Engineer: The target is a DUF3870 domain-containing protein from Fusobacteriaceae, with this sequence: MGKSVLVTGYSKVPAKTSAADIYSVMGICMEIDVESGYILEADCTLVTELSKNYVIGLLKGENINDIAALEEKFRKGYQGSAKKALVTGMKICHDRYLKALQNRKALEEETI

The starting design is a 93-residue minibinder: SPEARRVQAKFERFEATRQRHSQEMVRYVREGRSEEGKRRIAALANEAYEFVQEVANNPEVYRKFPRIRALAESFGRANLGRAIPMGIWRPGQ

Predicted complex (target, then binder):
Amino acid sequence: MGKSVLVTGYSKVPAKTSAADIYSVMGICMEIDVESGYILEADCTLVTELSKNYVIGLLKGENINDIAALEEKFRKGYQGSAKKALVTGMKICHDRYLKALQNRKALEEETI
Amino acid sequence: SPEARRVQAKFERFEATRQRHSQEMVRYVREGRSEEGKRRIAALANEAYEFVQEVANNPEVYRKFPRIRALAESFGRANLGRAIPMGIWRPGQ
């Protein structure tokens, strides 16, 4: 009933640093109410507080299953270089949410 | 055209209602999932659902506006298919 899951969707973005040829990890983390799909909390790997809070504001309260609405919000509102990586991370979160939902339903059926 | 202006106006009202619904969902979670919060969310869902029904009942019109159609249909599937089992919303509340 009030059960939630934490899902993450990270992708590697090549870093333009000379120190270690290290990929930057770019992505989104979400706490999602399993039953409904509503995003209760979110975070992302953007550096500035302004950009993090903006992206969090696009996500919180939305339903992860309404991918079209979320994609549209990113398409219209986020004009930064990380857009594609964030959208990819969001879609990974959706996939992991669906797997969590399926697992919960399977466990419930097994206890009958 | 007059049709496009009417569709755009209805779509803009739908988008505003969707945004308010999102804001109320965040408040609902933060304020302990109150019955008042459920009622506010349900009222906004009813308003948004009017546009979902408009799209479904007028395919000849909305075939011409595929992005708007896709957004309305996705809202119906994603939000309405989940919110009913939670007891937050039912059509006609």
């Amino acid at each position: 009933m009030g059960k939630s899951v934490l899902v993450t969707g990270y992708s590697k973005v090549p870093a333009k640093t000379s120190a270690a040829d290290i990929y930057s990890v770019m992505g989104i983390c979400m706490e999602i109410d399993v039953e409904s799909g509503y995003i209760l909390e979110a975070d992302c790997t953007l550096v500035t507080e302004l950009s993090k809070n903006y992206v969090i504001g696009l996500l919180k309260g939305e339903n992860i299953n309404d991918i079209a609405a979320l994609e549209e919000k990113f398409r219209k509102g986020y004009q930064g270089s990380a857009k594609k990586a964030l959208v990819t991370g969001m879609k990974i979160c959706h996939d992991r949410y669906l797997k969590a939902l399926q697992n919960r339903k399977a466990l419930e059926e097994e206890t009958i | 055209s007059p049709e496009a202006r009417r569709v755009q106006a209805k779509f803009e009202r739908f988008e505003a209602t969707r945004q308010r619904h999102s804001q109320e969902m965040v408040r609902y979670v933060r304020e302990g999932r109150s019955e008042e919060g459920k009622r506010r969310i349900a009222a906004l869902a009813n308003e948004a659902y009017e546009f979902v029904q408009e799209v479904a009942n007028n395919p000849e019109v909305y075939r011409k506006f595929p992005r708007i159609r896709a957004l309305a249909e996705s809202f119906g599937r994603a939000n309405l298919g989940r919110a009913i089992p939670m007891g937050i919303w039912r059509p006609g509340q």

How does it sit on the target?

Analyst: Every structure and outcome here is a computed prediction, with no laboratory measurement behind it. The binder makes contact through helices 1 and 4. On helix 1, Glu15 and Arg18 form salt bridges with target Lys76 and Glu62, while Met25, Val26 and Val29 rest against target Tyr38, Gly61 and Leu40, respectively.

On helix 4, Arg67 pairs with target Glu72, and Leu71 lies against target Ala68 and Glu72. Ser74 and Asn79 hydrogen-bond to target Asp66 and Tyr38, respectively. Ala78 meets target Asn65 and Asp66, and Met86 covers target Glu35 and Ser36.

Engineer: Imagine a candidate that differs only by Arg18Leu/Ser22Thr, both on helix 1. How would its affinity compare?

Analyst: Predicted affinity is far lower. Arg18 has a salt bridge with target Glu62, and Ser22 just grazes target Gly61 and Glu62. Leucine cannot supply that charge, and threonine adds a branch near the target's loop. Either could matter, but the candidate has no reliable placement to inspect.

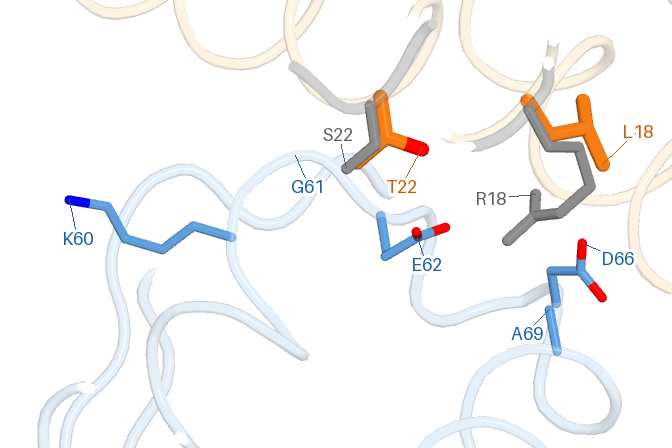
Arg18Leu/Ser22Thr is overlaid on the earlier pose near target Gly61, Glu62 and Asp66, with old side chains gray, new ones orange and target residues blue. The close-ups each come from a single predicted structure, whose polar contacts are dashed; the text goes by what most predictions agree on, which may be fewer bonds.

Engineer: Does Ser74Arg/Arg82Ala, on helix 4, leave binding unchanged?

Analyst: No, predicted binding drops sharply, and the docking becomes uncertain. Ser74's small hydroxyl hydrogen-bonds to target Asp66, where arginine may be too long despite its complementary charge. Alanine at 82 would give up light contacts with target residues including Glu35 and Leu101. The two effects cannot be separated.

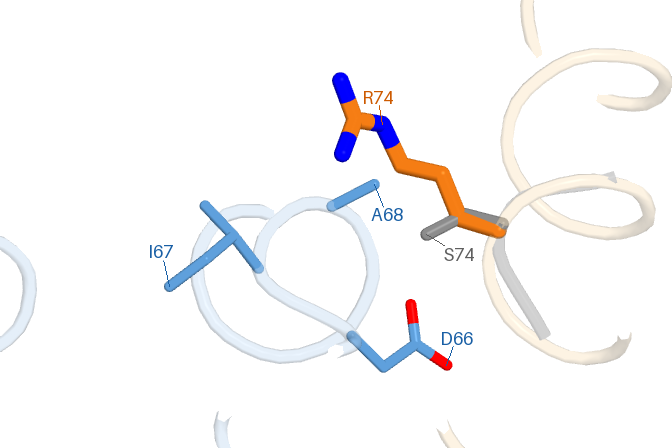
Ser74Arg is overlaid on the earlier pose beside target Asp66, Ile67 and Ala68.

Engineer: Is Arg67Glu harmful or helpful?

Analyst: Very harmful, by the prediction. On helix 4, Arg67 bridges to target Glu72 and leans on target Arg75 despite their like charge. Glutamate might seem a good partner for Arg75, but no dependable binding arrangement emerges. Turning the attraction to Glu72 into repulsion probably costs more.

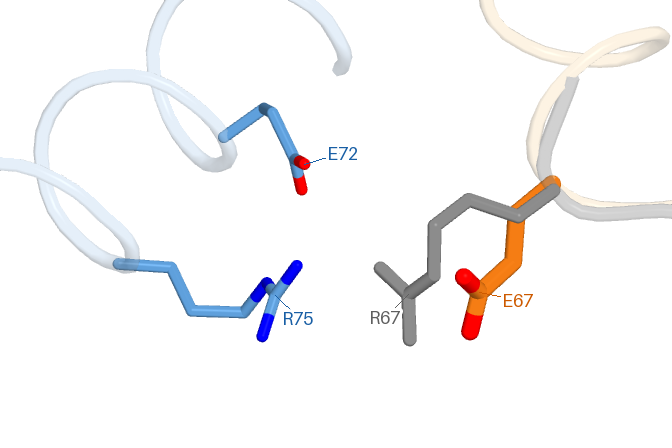
Arg67Glu is overlaid on the earlier pose by target Glu72 and Arg75.

Engineer: If Leu71Phe/Met86Thr were made on helix 4, would binding suffer?

Analyst: Yes, it is expected to suffer badly. Leu71 fits against target Ala68 and Glu72, where a rigid ring may lack room. Threonine may be too short to replace Met86 over target Glu35 and Ser36. With the candidate's position unresolved, I cannot assign the loss to either substitution.

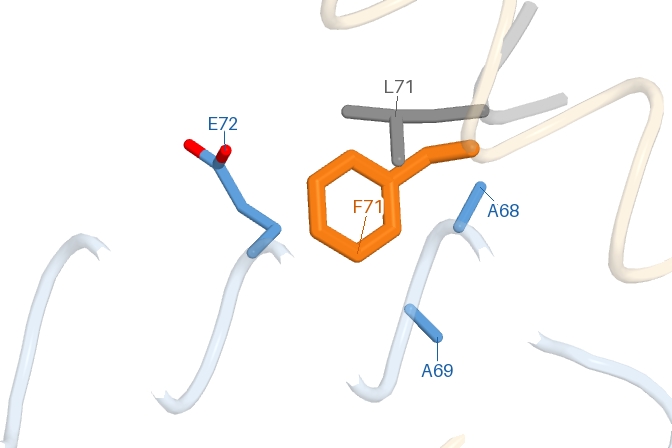
Leu71Phe is shown with target Ala68, Ala69 and Glu72.

Engineer: What impact does Arg67Asp have on binding strength?

Analyst: Computed strength decreases greatly, with no trustworthy fit to the target. Aspartate, like glutamate, cannot keep Arg67's salt bridge to target Glu72. That both acids fare so poorly suggests the negative charge is the problem, although losing arginine's long reach to target Arg75 may contribute.

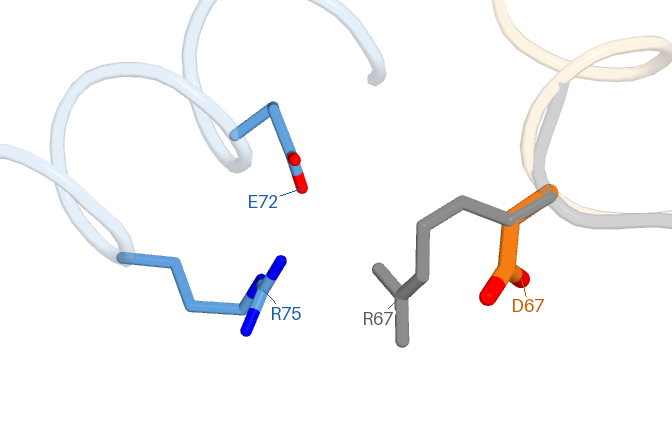
Arg67Asp is overlaid on the earlier pose next to target Glu72 and Arg75.

Engineer: Picture a version with only His21Phe, on helix 1. Where does its affinity stand?

Analyst: Far higher in the prediction, so it becomes the working design. Both histidine and phenylalanine only brush target Tyr38. Elsewhere, binder Asn79 gains a hydrogen bond to target Asp66, and binder Glu15 loses its bridge to target Lys76. These contacts hardly explain so large a gain. The more hydrophobic ring might steady the binder's own helices.

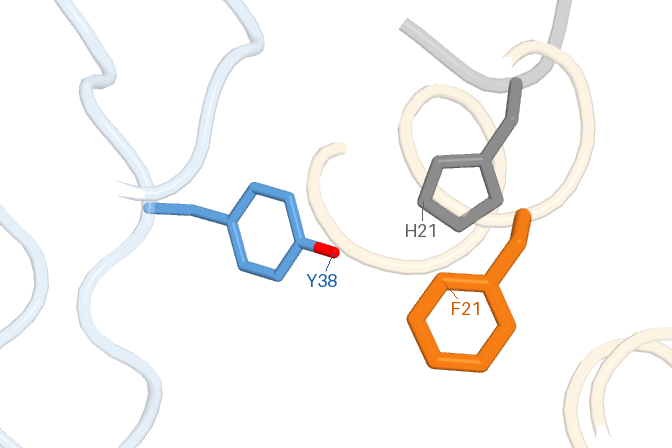
His21Phe is shown near target Tyr38.

Engineer: With Phe21 in place, does Leu71Asn leave binding as it is?

Analyst: No, modelled binding falls steeply. Leu71 now lies across Ala68, Ala69 and Glu72 on a target helix, whereas asparagine makes no lasting contact. Binder Asn79 also loses a hydrogen bond to target Asn63. The alanines offer small nonpolar surfaces, which presumably suit leucine much better than a polar amide.

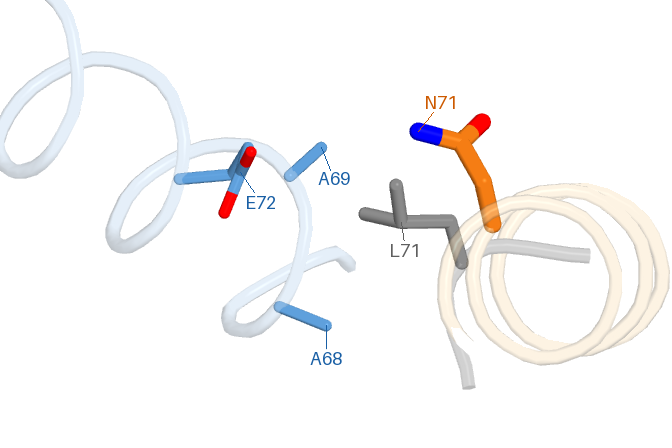
Leu71Asn is shown opposite target Ala68, Ala69 and Glu72.

Engineer: Would Ala78Leu/Arg82Gly, on helix 4, help or harm?

Analyst: It is predicted to do severe harm, leaving no convincing bound arrangement. Ala78 nestles against target Asn65 and Asp66, where leucine could crowd the loop. In the working design, Arg82 hydrogen-bonds to the backbone of target Glu35, though it also lies near the positive target Lys105. Glycine removes that bond and may loosen the helix. This candidate cannot tell those explanations apart.

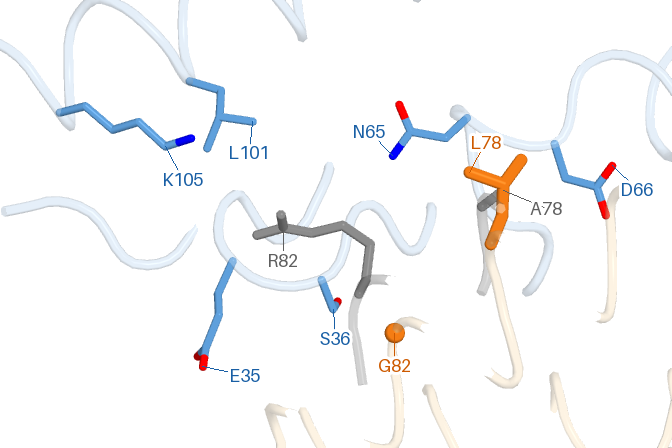
Ala78Leu/Arg82Gly is shown with target Glu35, Ser36, Asn65, Asp66, Leu101 and Lys105.

Engineer: Would binding suffer with Val29Asn on helix 1?

Analyst: Yes, predicted binding weakens. Valine rests on target Asp33 in the working design, while asparagine rests on target Leu40. Binder Val26 loses touch with target Tyr38, and binder Asn79 with target Asn63. There are gains, including binder Phe21 against Tyr38 and the restored Glu15 bridge, but they apparently do not compensate. A polar amide is probably a poorer match for these strands than valine.

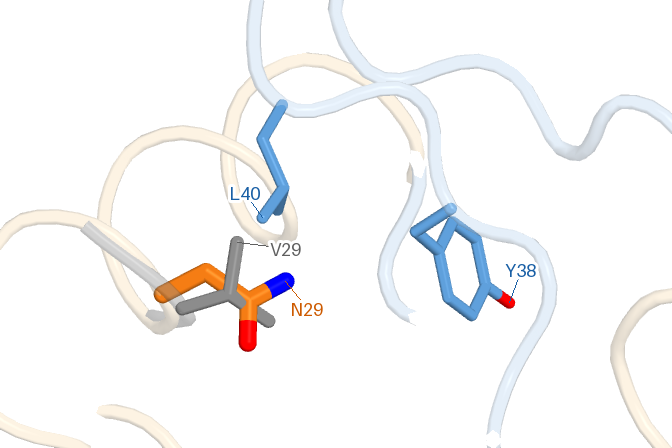
Val29Asn is shown by target Tyr38 and Leu40, with the old binder laid onto the new pose.

Engineer: Identify the impact of Gln19Lys/Ala70Arg.

Analyst: Predicted binding strength increases, and both substitutions enter the working design. Position 19 on helix 1 has no stable target contact either way. On helix 4, Ala70 only skims target Ala68, whereas arginine lies against it and reaches target Glu71 for a salt bridge. That is a plausible source of the gain, but neither substitution appears alone, and both add positive charge toward an acidic site.

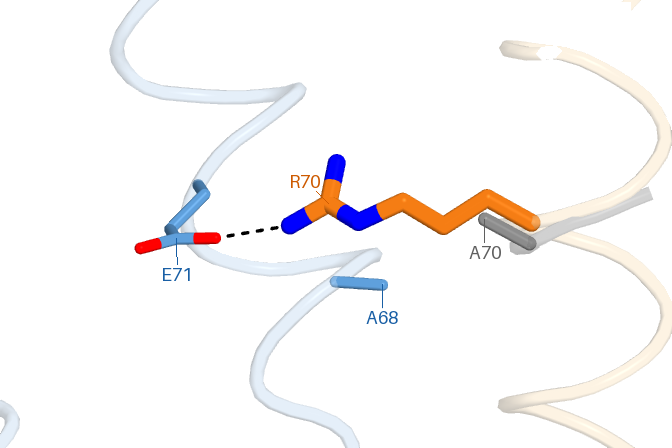
Ala70Arg is shown with target Ala68 and Glu71.

Engineer: Suppose the only further change is Glu15Leu, on helix 1. How does affinity compare?

Analyst: It is computed to be higher, so Leu15 joins the working design. Neither residue holds a contact with the target here, so the effect looks indirect. Binder Arg18 gains a salt bridge to target Asp66, binder Leu71 gains contact with target Ala69, and binder Arg82 with target Ser36. Binder Asn79 lets go of target Asn63 and Asp66. Removing a negative charge, or favoring the helix with leucine, may help.

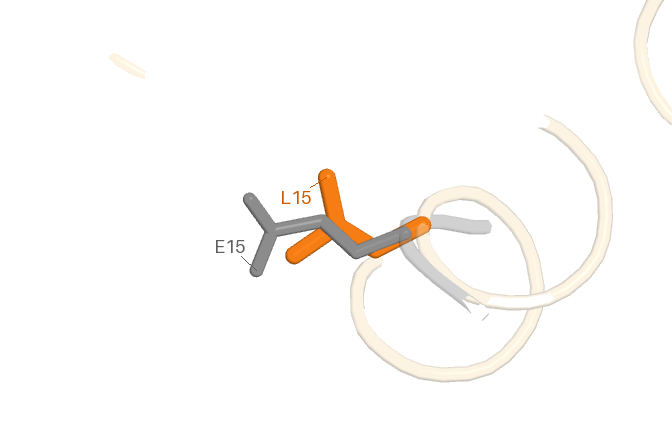
Glu15Leu is shown with no target residue close enough to draw.

Engineer: Is binding unchanged by Ser74Asp?

Analyst: No, it goes down a great deal in the prediction. Serine's hydrogen bond to target Asp66 gives way to two negative charges side by side, the likely cause. Asp74 does touch target Ala68, and binder Arg77 finds the backbone of target Asn65, but these gains seem insufficient. Binder Ser22 also slips off target Tyr38.

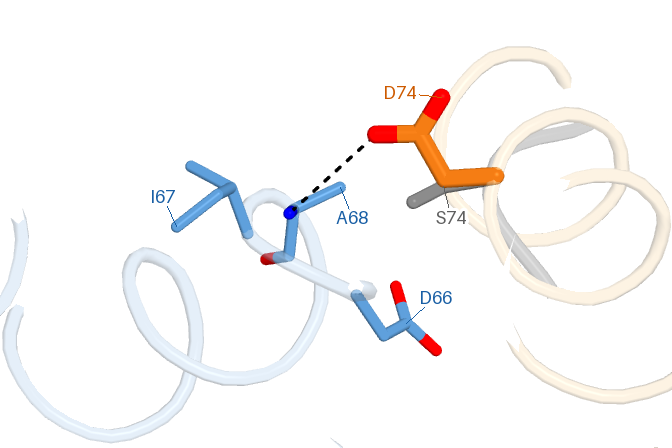
Ser74Asp is shown beside target Asp66, Ile67 and Ala68.

Engineer: Is Arg33Tyr, in the binder loop after helix 1, helpful or harmful?

Analyst: Harmful, the prediction suggests. In the working design, binder Arg33 forms salt bridges with target Asp33 and Glu35. Tyrosine is large but uncharged and finds no consistent contact, so bulk seems no replacement for charge here.

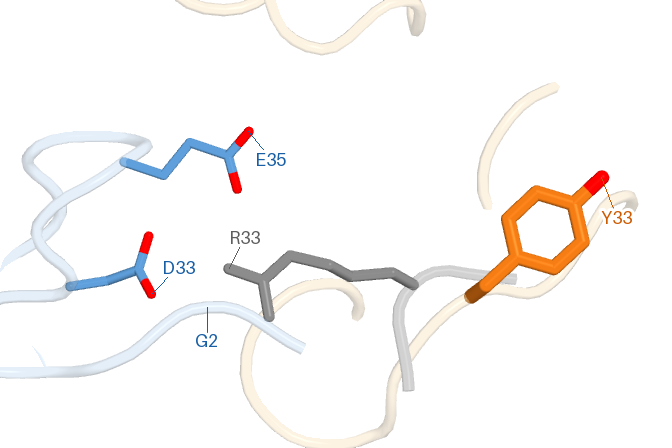
Arg33Tyr is shown near target Gly2, Asp33 and Glu35.

Engineer: If Ala78Leu were made alone, would binding suffer?

Analyst: Yes, modelled binding suffers heavily. Leucine still meets target Asn65 and Asp66, but helix 1 rearranges its contacts. Binder Ser22 and Val26 leave target Tyr38, and binder Arg30 swaps its hydrogen bond to the backbone of target Leu40 for simple contact. New hydrogen bonds from Ser22 to target Gly61 and binder Asn79 to Asp66 do not make up for it. I infer that the extra bulk changes how the binder seats, which could also account for the earlier Ala78Leu/Arg82Gly result.

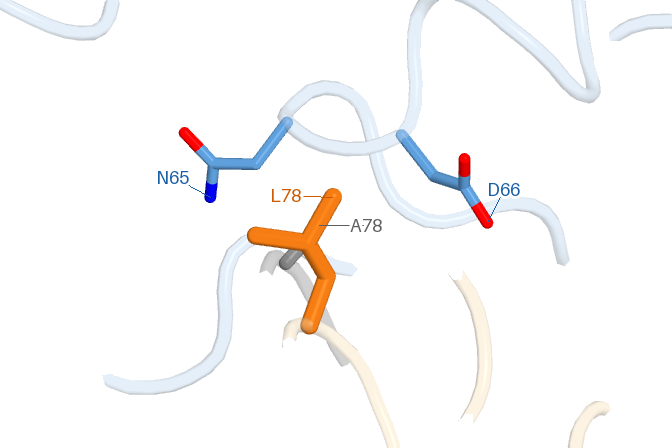
Ala78Leu is shown against target Asn65 and Asp66.

Engineer: What does Met86Asn do to binding strength?

Analyst: Expected strength decreases. Methionine's long, flexible side chain covers target Glu35 and Ser36, while the shorter asparagine keeps hold of neither. Binder Arg82 loses its grip on the same loop, and binder Ser22 leaves target Tyr38, although binder Phe21 and Val29 gain contacts. Reach and nonpolar surface probably matter here.

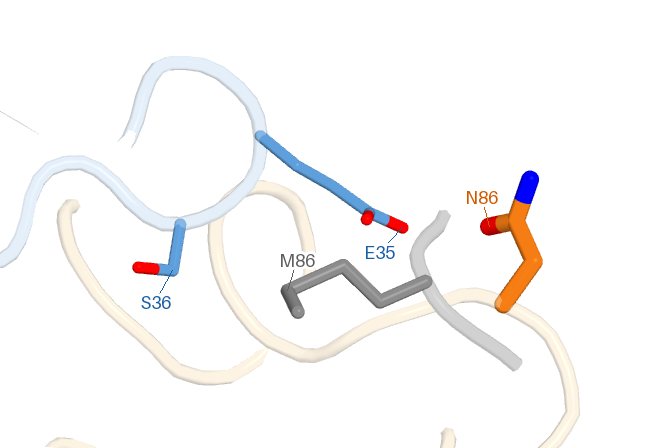
Met86Asn is shown by target Glu35 and Ser36.

Engineer: Imagine the working design with just Arg33Ala. How would its affinity compare?

Analyst: Predicted affinity is lower. Alanine cannot reach target Asp33 or Glu35, so the salt bridges disappear. Binder Ser22 and Arg82 also lose contact with target Tyr38 and Ser36, respectively. A small neutral residue and a large one both fall short, which points to arginine's charge.

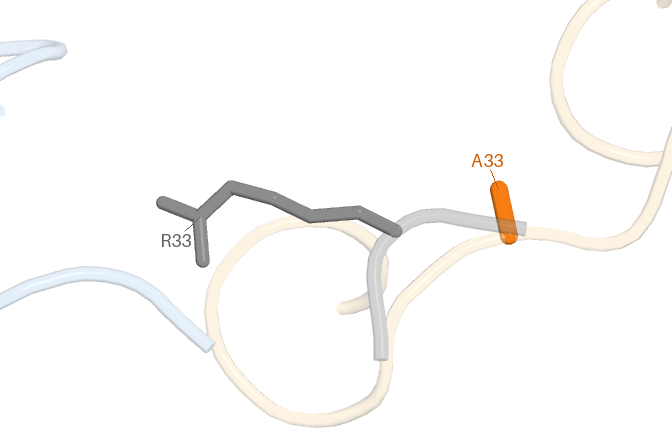
Arg33Ala is shown with the old binder laid onto the new pose and no target residue near enough to draw.

Engineer: Which design comes out best overall?

Analyst: The one carrying Glu15Leu/Gln19Lys/His21Phe/Ala70Arg. It is predicted to bind far better than the start, with a confidently modelled interface. Its sequence is: SPEARRVQAKFERFLATRKRFSQEMVRYVREGRSEEGKRRIAALANEAYEFVQEVANNPEVYRKFPRIRRLAESFGRANLGRAIPMGIWRPGQ

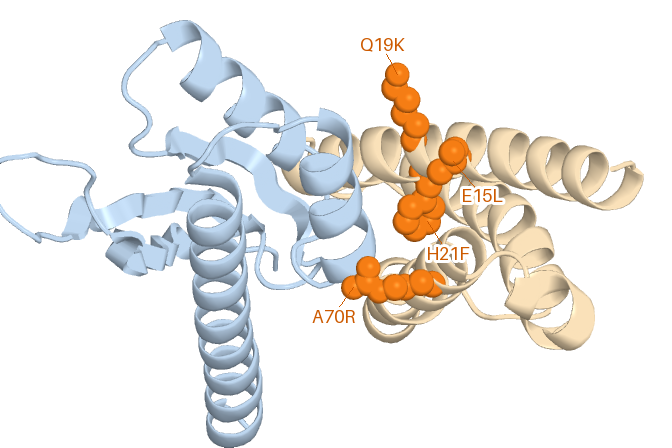
The whole final complex is shown with the target pale blue, the binder pale orange and the side chains that differ from the start as orange spheres.

Engineer: So what does this target want from a binder?

Analyst: The predictions favor positive side chains facing its acidic ones. Binder Arg33 pairs with target Asp33 and Glu35, and binder Arg67 with target Glu72. Binder Arg18 reaches target Glu62 and Asp66, Arg30 reaches target Glu41, and Arg70 reaches target Glu71, though the value of these is not isolated.

They also favor nonpolar contact, with binder Leu71 on target Ala68 and Ala69, Met86 over the target's Glu35 loop, and Val29 on the strands, where binder Met25 and Val26 meet target Tyr38. Near target Asp66, they prefer the binder's small Ser74 and Ala78. Binder Phe21 and Leu15 help with little or no direct contact.

The changes to avoid, on these predictions, are acids at binder positions 67 and 74, bulk at 78, loss of the charge at 33, and polar asparagine at 29, 71 or 86.